# Side-chain requirements of a minibinder against a Streptomyces isomerase

## The target and its site

The target was an isomerase from Streptomyces, represented by a chain that may be a single domain of the enzyme.

Target sequence: MPHAVVDYSDSLTGAFDRRAFALELHVLVAEILDTAIGNCKTRFHRLEESVVGEGTDGRAVVVHVELAIARGRTAQTKSRLTRAVLELVERHTAKAAGLEVHASVDVRDLGEAYTRSVAAL

The site combined a hydrophobic patch, including target residues L23, V27, L28 and I37, with charged residues such as R19, E24, E31, R91 and K95. A target loop carrying D34, T35 and A36 lay alongside. The starting design was a 94-residue minibinder that faced this surface mainly through its second and third helices.

Starting binder sequence: SEDEEANRGLSYEEKIERNTREFQDQMRMLLAIRQEVIDRGERESAAAGSGEERDRALRDALFILGEIAPAMPKTVRRFKRNMAAIEASHAAEN

Co-folded model of the target and the binder:
């Protein structure tokens, strides 16, 4: 049931292969969490505006990944997950020449009332 | 399990077909991801202006490949386990 939301600065659009990132992310997350790849979903939010620190460096950009996962994972598993995902972000944004990329990853538990469905029409 | 839920209401033959298709789709996806990681590493290595940049391209590819490598044997084991469960359920109905 892992959900990922990727917020990224608009200026990264041409340098950030979102589909390749998402597919690699799904396999990575599924392996670390011992869950099926088909349970992973990623959404991308292109940020119309982002500001870093004092707002004086026009080259400073943001990539933030928020993961929501099923309850019951250990702190060690969560830490491994965020570190591996951060490295994946860094490797996918390394070719954004001329930009200062501020990358971050966080993980939270899905609520106990989390519900999902799949409809085939 | 999720596999048991997905199979509910399906015939024996439909369960076999679904399990087989799921395996094929997941293996095709994993092989395609692996190939793209290799191809990207080759492109980055070819574009590198130094030995250090070439070494980084290799390390990047190896990191991702290492993290996703277990997915293929796990996909095979899941297929085999689901097939065994389908056969056991079918035998119990007859």
């Amino acid at each position: 049931m892992p959900h990922a939301v990727v917020d990224y600065s608009d200026s990264l659009t041409g340098a950030f292969d979102r589909r390749a990132f998402a597919l690699e992310l799904h396999v990575l997350v599924a392996e670390i969490l011992d869950t099926a790849i088909g349970n992973c979903k990623t959404r991308f939010h292109r940020l119309e505006e982002s500001v870093v620190g004092e707002g004086t460096d026009g080259r400073a950009v943001v990539v933030h990944v928020e993961l929501a996962i099923a309850r019951g994972r250990t702190a060690q598993t969560k830490s491994r997950l965020t570190r591996a995902v951060l490295e994946l972000v860094e490797r996918h944004t390394a070719k954004a020449a001329g930009l200062e990329v501020h990358a971050s990853v966080d993980v939270r538990d899905l609520g106990e009332a989390y519900t999902r469905s799949v409809a085939a029409l | 399990s999720e596999d048991e839920e997905a199979n509910r209401g399906l015939s024996y033959e439909e369960k076999i077909e679904r399990n087989t298709r799921e395996f094929q789709d997941q293996m095709r996806m994993l092989l395609a991801i692996r190939q793209e990681v290799i191809d990207r590493g080759e492109r980055e290595s070819a574009a590198a202006g130094s030995g250090e940049e070439r070494d980084r391209a290799l390390r990047d590819a190896l990191f991702i490949l290492g993290e996703i490598a277990p997915a293929m044997p796990k996909t095979v084991r899941r297929f085999k386990r689901n097939m065994a469960a389908i056969e056991a359920s079918h035998a119990a109905e007859n």

Every structure and binding outcome described here was computed rather than measured. Each step made one swap in the working design, the best variant up to that point, and was judged against it.

## Helices 2 and 3 against the target's helical face

F63L was predicted to loosen the binder's hold on the target, and was not kept. In helix 3, F63 had rested against target E87 and R91. The leucine variant could not be placed with confidence, so its contacts were unknown. The aromatic ring may have covered these long side chains better than the smaller leucine could.

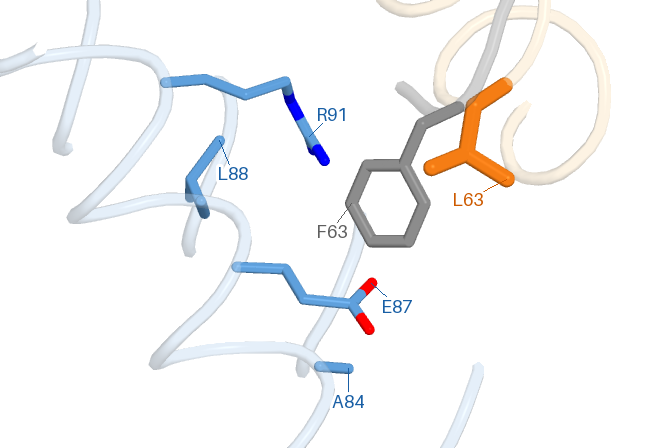
The F63L swap beside target A84, E87, L88 and R91, with the old side chain in gray, the new one in orange and target residues in blue. Dashes in these pictures mark polar contacts in a single prediction; the discussion ignores those that don't recur across predictions.

With P70R, the binder held the target far more firmly in the prediction, and this variant became the working design. P70 had lain against target E31, which the arginine only grazed, so direct contact did not explain the gain. Elsewhere, binder E36 gained a salt bridge to target R19 and binder R78 a hydrogen bond to the backbone of target D34, although binder E67 came near the like charge of target E31. Proline lacks the amide hydrogen used in helical hydrogen bonding, and its removal plausibly let helix 3 sit better.

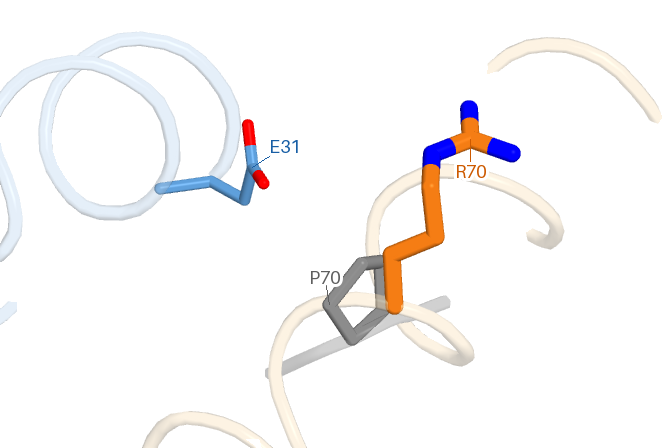
The P70R swap beside target E31.

The E44D swap was computed to be neutral for binding and was not adopted. Both acids formed a salt bridge from helix 2 to target K95, so the shorter side chain apparently sufficed.

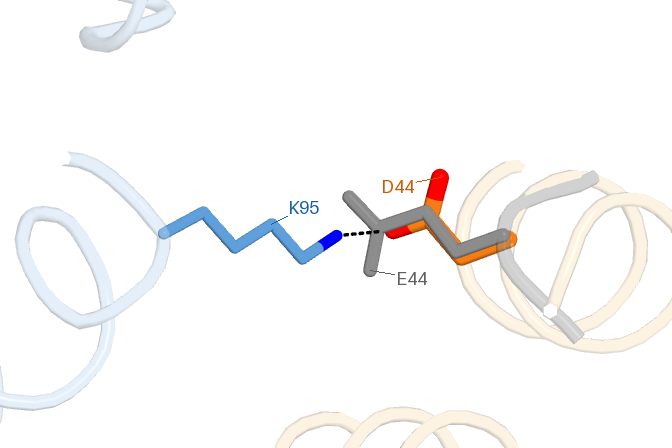
The E44D swap beside target K95.

In the E67L variant, predicted recognition of the target improved, and the swap joined P70R in the working design. The glutamate on helix 3 had touched target L28 while lying close to the negative charge of E31. Leucine met both V27 and L28, suggesting a better match to the hydrophobic patch and relief from repulsion. The gain came despite lost contacts from binder E2, V37 and F63 to target T35, E24 and E87, respectively.

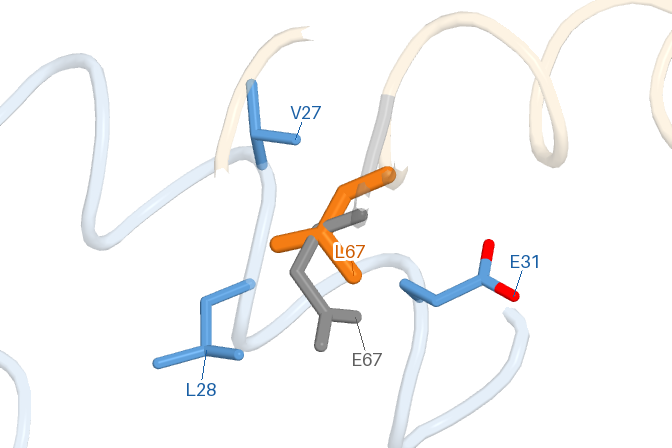
The E67L swap with target V27, L28 and E31.

R40H left the modelled hold about as it was, and arginine stayed. From helix 2, R40 had formed salt bridges with target D17 and E24 and leaned on A20. Histidine retained A20 and hydrogen-bonded to D17, but no longer reached E24, and binder K74 lost its packing against target E31. A new salt bridge from binder R43 to target D17 may have compensated.

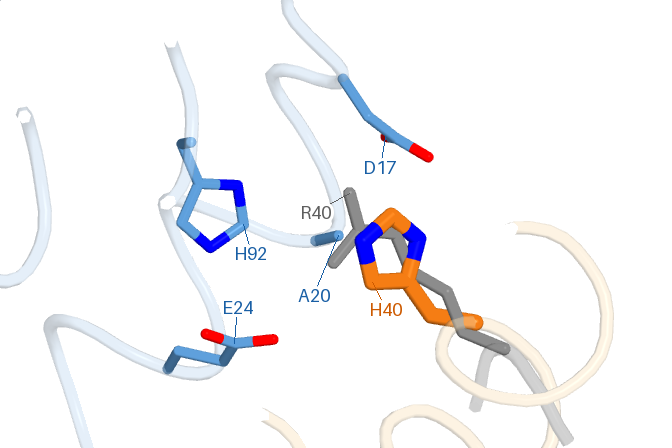
The R40H swap with target D17, A20, E24 and H92.

With D60P, the binder was expected to hold the target less firmly, and the swap was dropped. Both residues lay against target R91, while binder K74 again lost its packing against target E31. Since the local contact survived, the likelier cost was proline's disturbance of the helix 3 backbone.

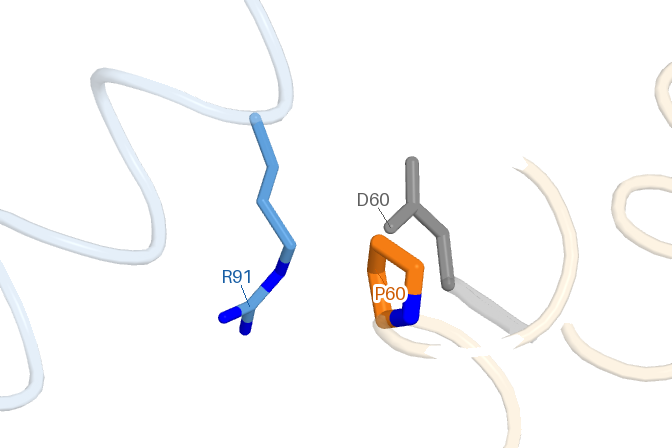
The D60P swap beside target R91.

## The region around the target's D34 loop and the charged rim

The Q26S swap helped predicted binding and was carried forward with P70R and E67L. In helix 2, Q26 had contacted target A36 and I37 and hydrogen-bonded to the I37 backbone, whereas serine scarcely reached either. Binder E2 meanwhile gained a hydrogen bond to target T35, contact with A70 and a salt bridge to R73, while binder I33 lost target I37 and binder L67 lost target V27. The smaller residue may have allowed helix 1 to settle against the target.

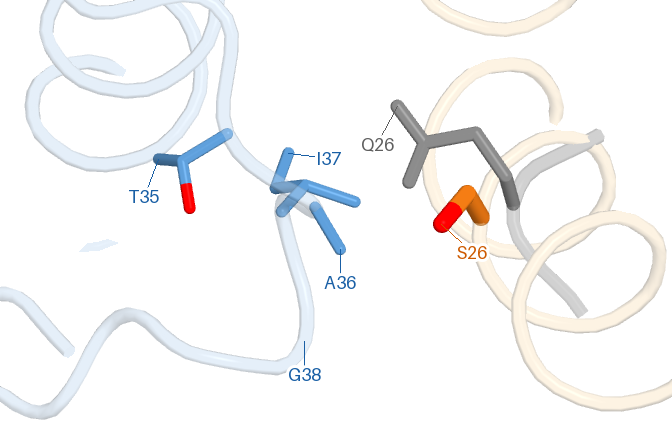
The Q26S swap with target T35, A36, I37 and G38.

In the L67E variant, computed recognition was about equal to that of the working design, which kept its leucine. L67 had by now been touching target L28 and E31; glutamate retained L28 but brought back the like-charge pairing with E31. Binder V37, F63 and I64 gained contacts, while E2, L30 and R40 gave some up. Leucine's earlier advantage therefore seemed to depend on the surrounding design, and these shifts may have offset the repulsion.

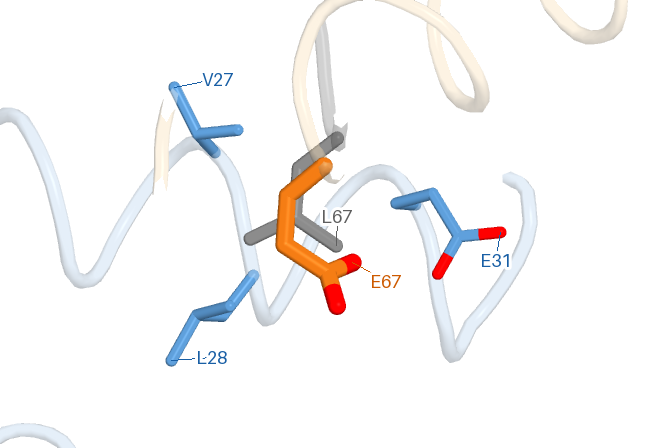
The L67E swap with target V27, L28 and E31.

E44D, tried again in this newer background, left the predicted hold essentially unchanged and was not kept. This time the salt bridge to target K95 dwindled to a marginal contact, which suggested that the pairing contributed little.

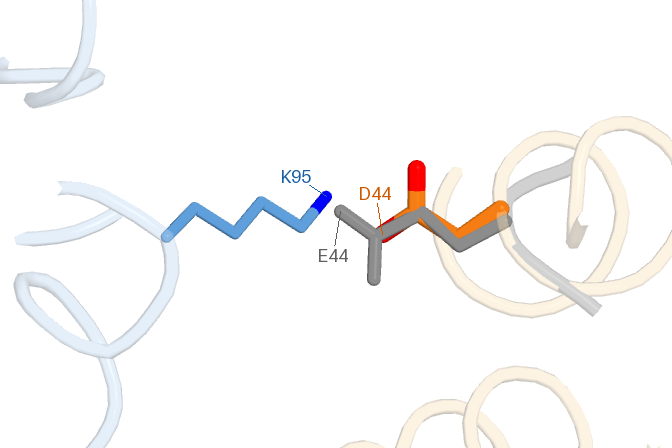
The E44D swap with target K95.

With R78Y, the modelled binder held the target far less firmly, and arginine was retained. From helix 3, R78 had formed a salt bridge with target D34 and lain along T35 and A36. Tyrosine offered only a hydrogen bond to D34. Binder E2 also lost target A70 and R73, and binder E22 lost A36. New contacts, including a salt bridge from binder K74 to target D34, did not make up the difference. The loop appeared to suit a flexible, positive side chain better than a rigid, neutral ring.

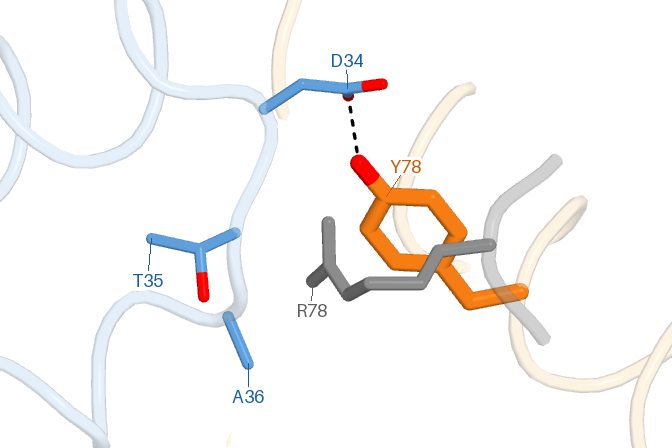
The R78Y swap with target D34, T35 and A36.

The M29L swap was neutral for predicted binding and was set aside. Methionine on helix 2 had covered target I37 and G38, while leucine reached only I37. Preserving the hydrophobic contact with I37 seemed to be enough.

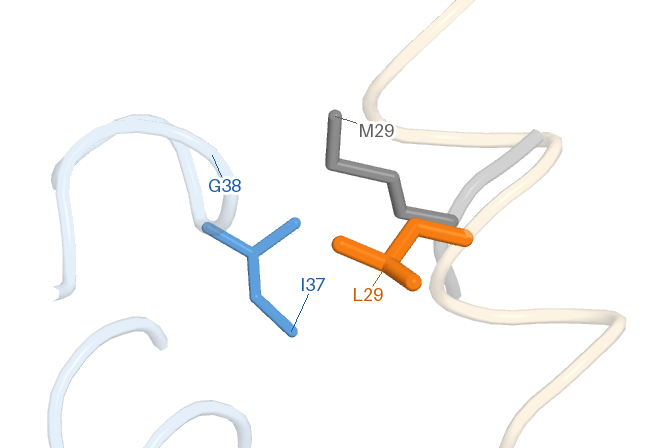
The M29L swap with target I37 and G38.

## The binder's amino-terminal region and the basic face of helix 3

In the E2D variant, modelled recognition roughly matched that of the working design, and glutamate stayed. In helix 1, E2 had touched target M1 and A70, hydrogen-bonded to T35 and the M1 backbone, and formed a salt bridge with R73. The shorter aspartate kept only the packing against M1 and the bond to T35, implying that the rest was dispensable.

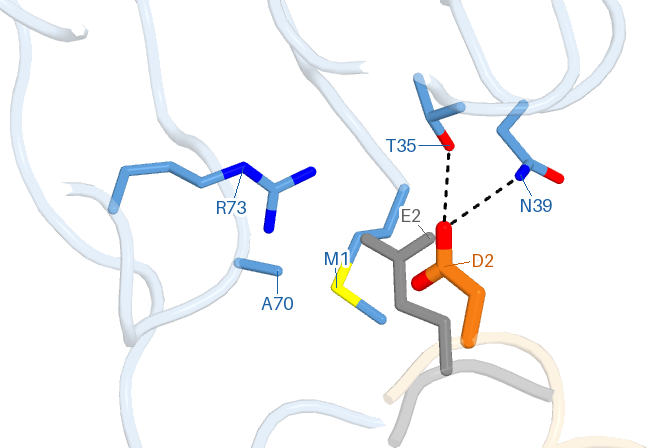
The E2D swap with target M1, T35, N39, A70 and R73.

R81N left the computed hold much as it was and was not adopted. R81 on helix 3 had formed a salt bridge with target D34, whereas asparagine found no consistent partner, and binder E2 lost its bridge to target R73. Although binder R78 and R81 both paired with D34, R81 appeared to be the expendable one.

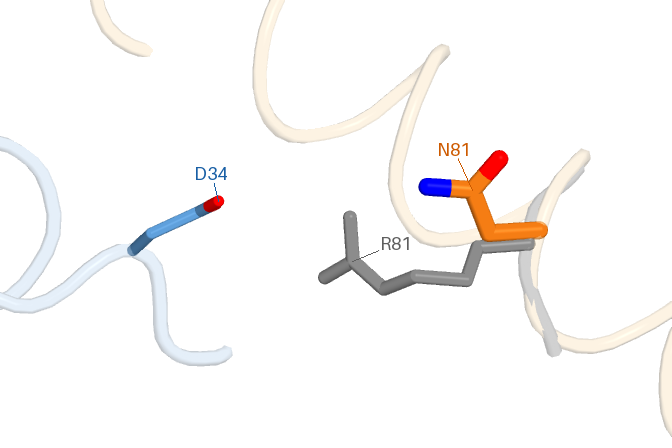
The R81N swap beside target D34.

With R70P, the binder was predicted to hold the target less firmly, so R70 remained. By this stage the arginine lay against target E31 and formed a salt bridge with it. Proline made no lasting contact, and binder L67 and A71 also lost touch with E31. This agreed with the earlier step at this position, although neither separated arginine's charge from proline's effect on the helix.

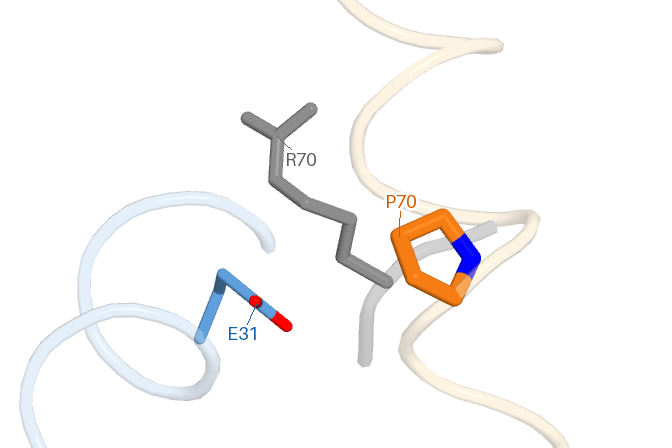
The R70P swap beside target E31.

The E2W swap was neutral for modelled binding and was not carried forward. Tryptophan kept none of the glutamate's contacts with target M1, T35, A70 and R73. Together with E2D, this indicated that a well-connected residue could contribute little, and it cast doubt on the new E2 contacts as the explanation for the Q26S gain.

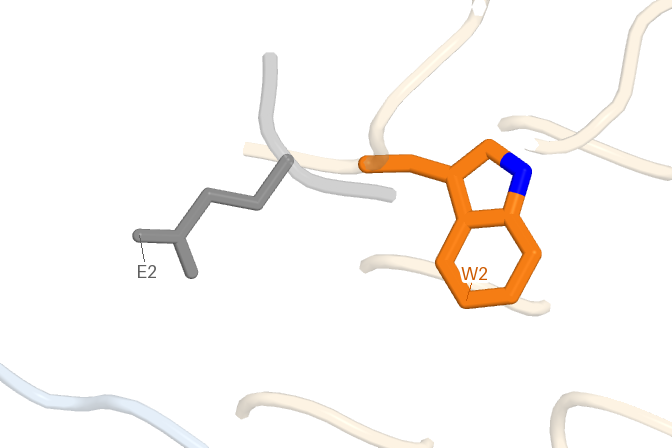
The E2W swap, with the old binder laid onto the new pose and no target residue near enough to be drawn.

In the E22F variant, predicted recognition was far poorer than in the working design, and the swap was rejected. E22 on helix 2 had touched target A36, and phenylalanine reached both A36 and G38. Binder V37 and L67 gained contacts, but binder M29 lost target I37 and binder E2 lost target A70 and R73. The bulky ring may have shifted the binder away from its preferred seat beside the loop.

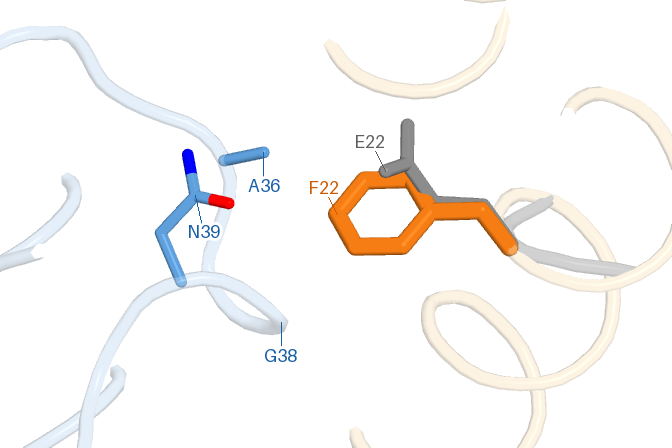
The E22F swap with target A36, G38 and N39, the old binder being laid onto the new pose.

## The interface as a whole

The highest-ranked variant was P70R+E67L+Q26S. It was predicted to bind far better than the starting design, and its interface was modelled with confidence.

Final binder sequence: SEDEEANRGLSYEEKIERNTREFQDSMRMLLAIRQEVIDRGERESAAAGSGEERDRALRDALFILGLIARAMPKTVRRFKRNMAAIEASHAAEN

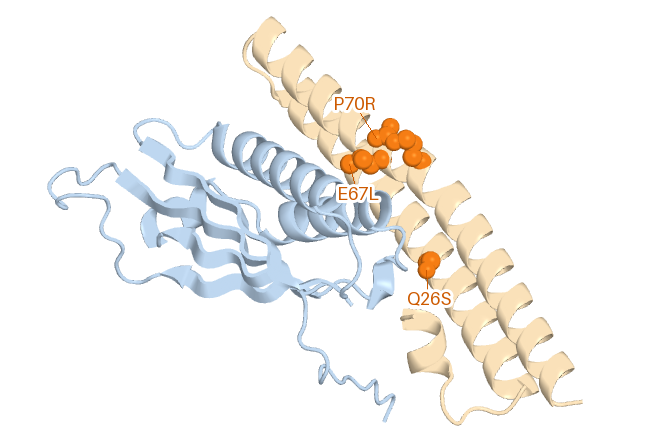
The whole final complex, with the target in pale blue, the binder in pale orange and the side chains that differ from the start as orange spheres.

In this model, binder M29, L30, I33, L67 and I68 covered the target's hydrophobic patch, while R70, K74, R78 and R81 faced the acidic E31 and D34. Binder E36 and D60 paired with target R19 and R91. Several of these positions were never varied, so their importance could only be inferred from contacts. The swaps tried at binder positions 2, 29, 40, 44 and 81 made little predicted difference.

Above all, the predictions favored a binder with arginine at 70 and 78, opposite target E31 and D34. They also favored a small serine over glutamine at 26, phenylalanine over leucine at 63 and, less consistently, hydrophobic leucine over glutamate at 67. They argued against proline at 60 or 70 in helix 3, and strongly against the aromatic rings tried at 22 and 78, beside the target loop running from D34 to A36.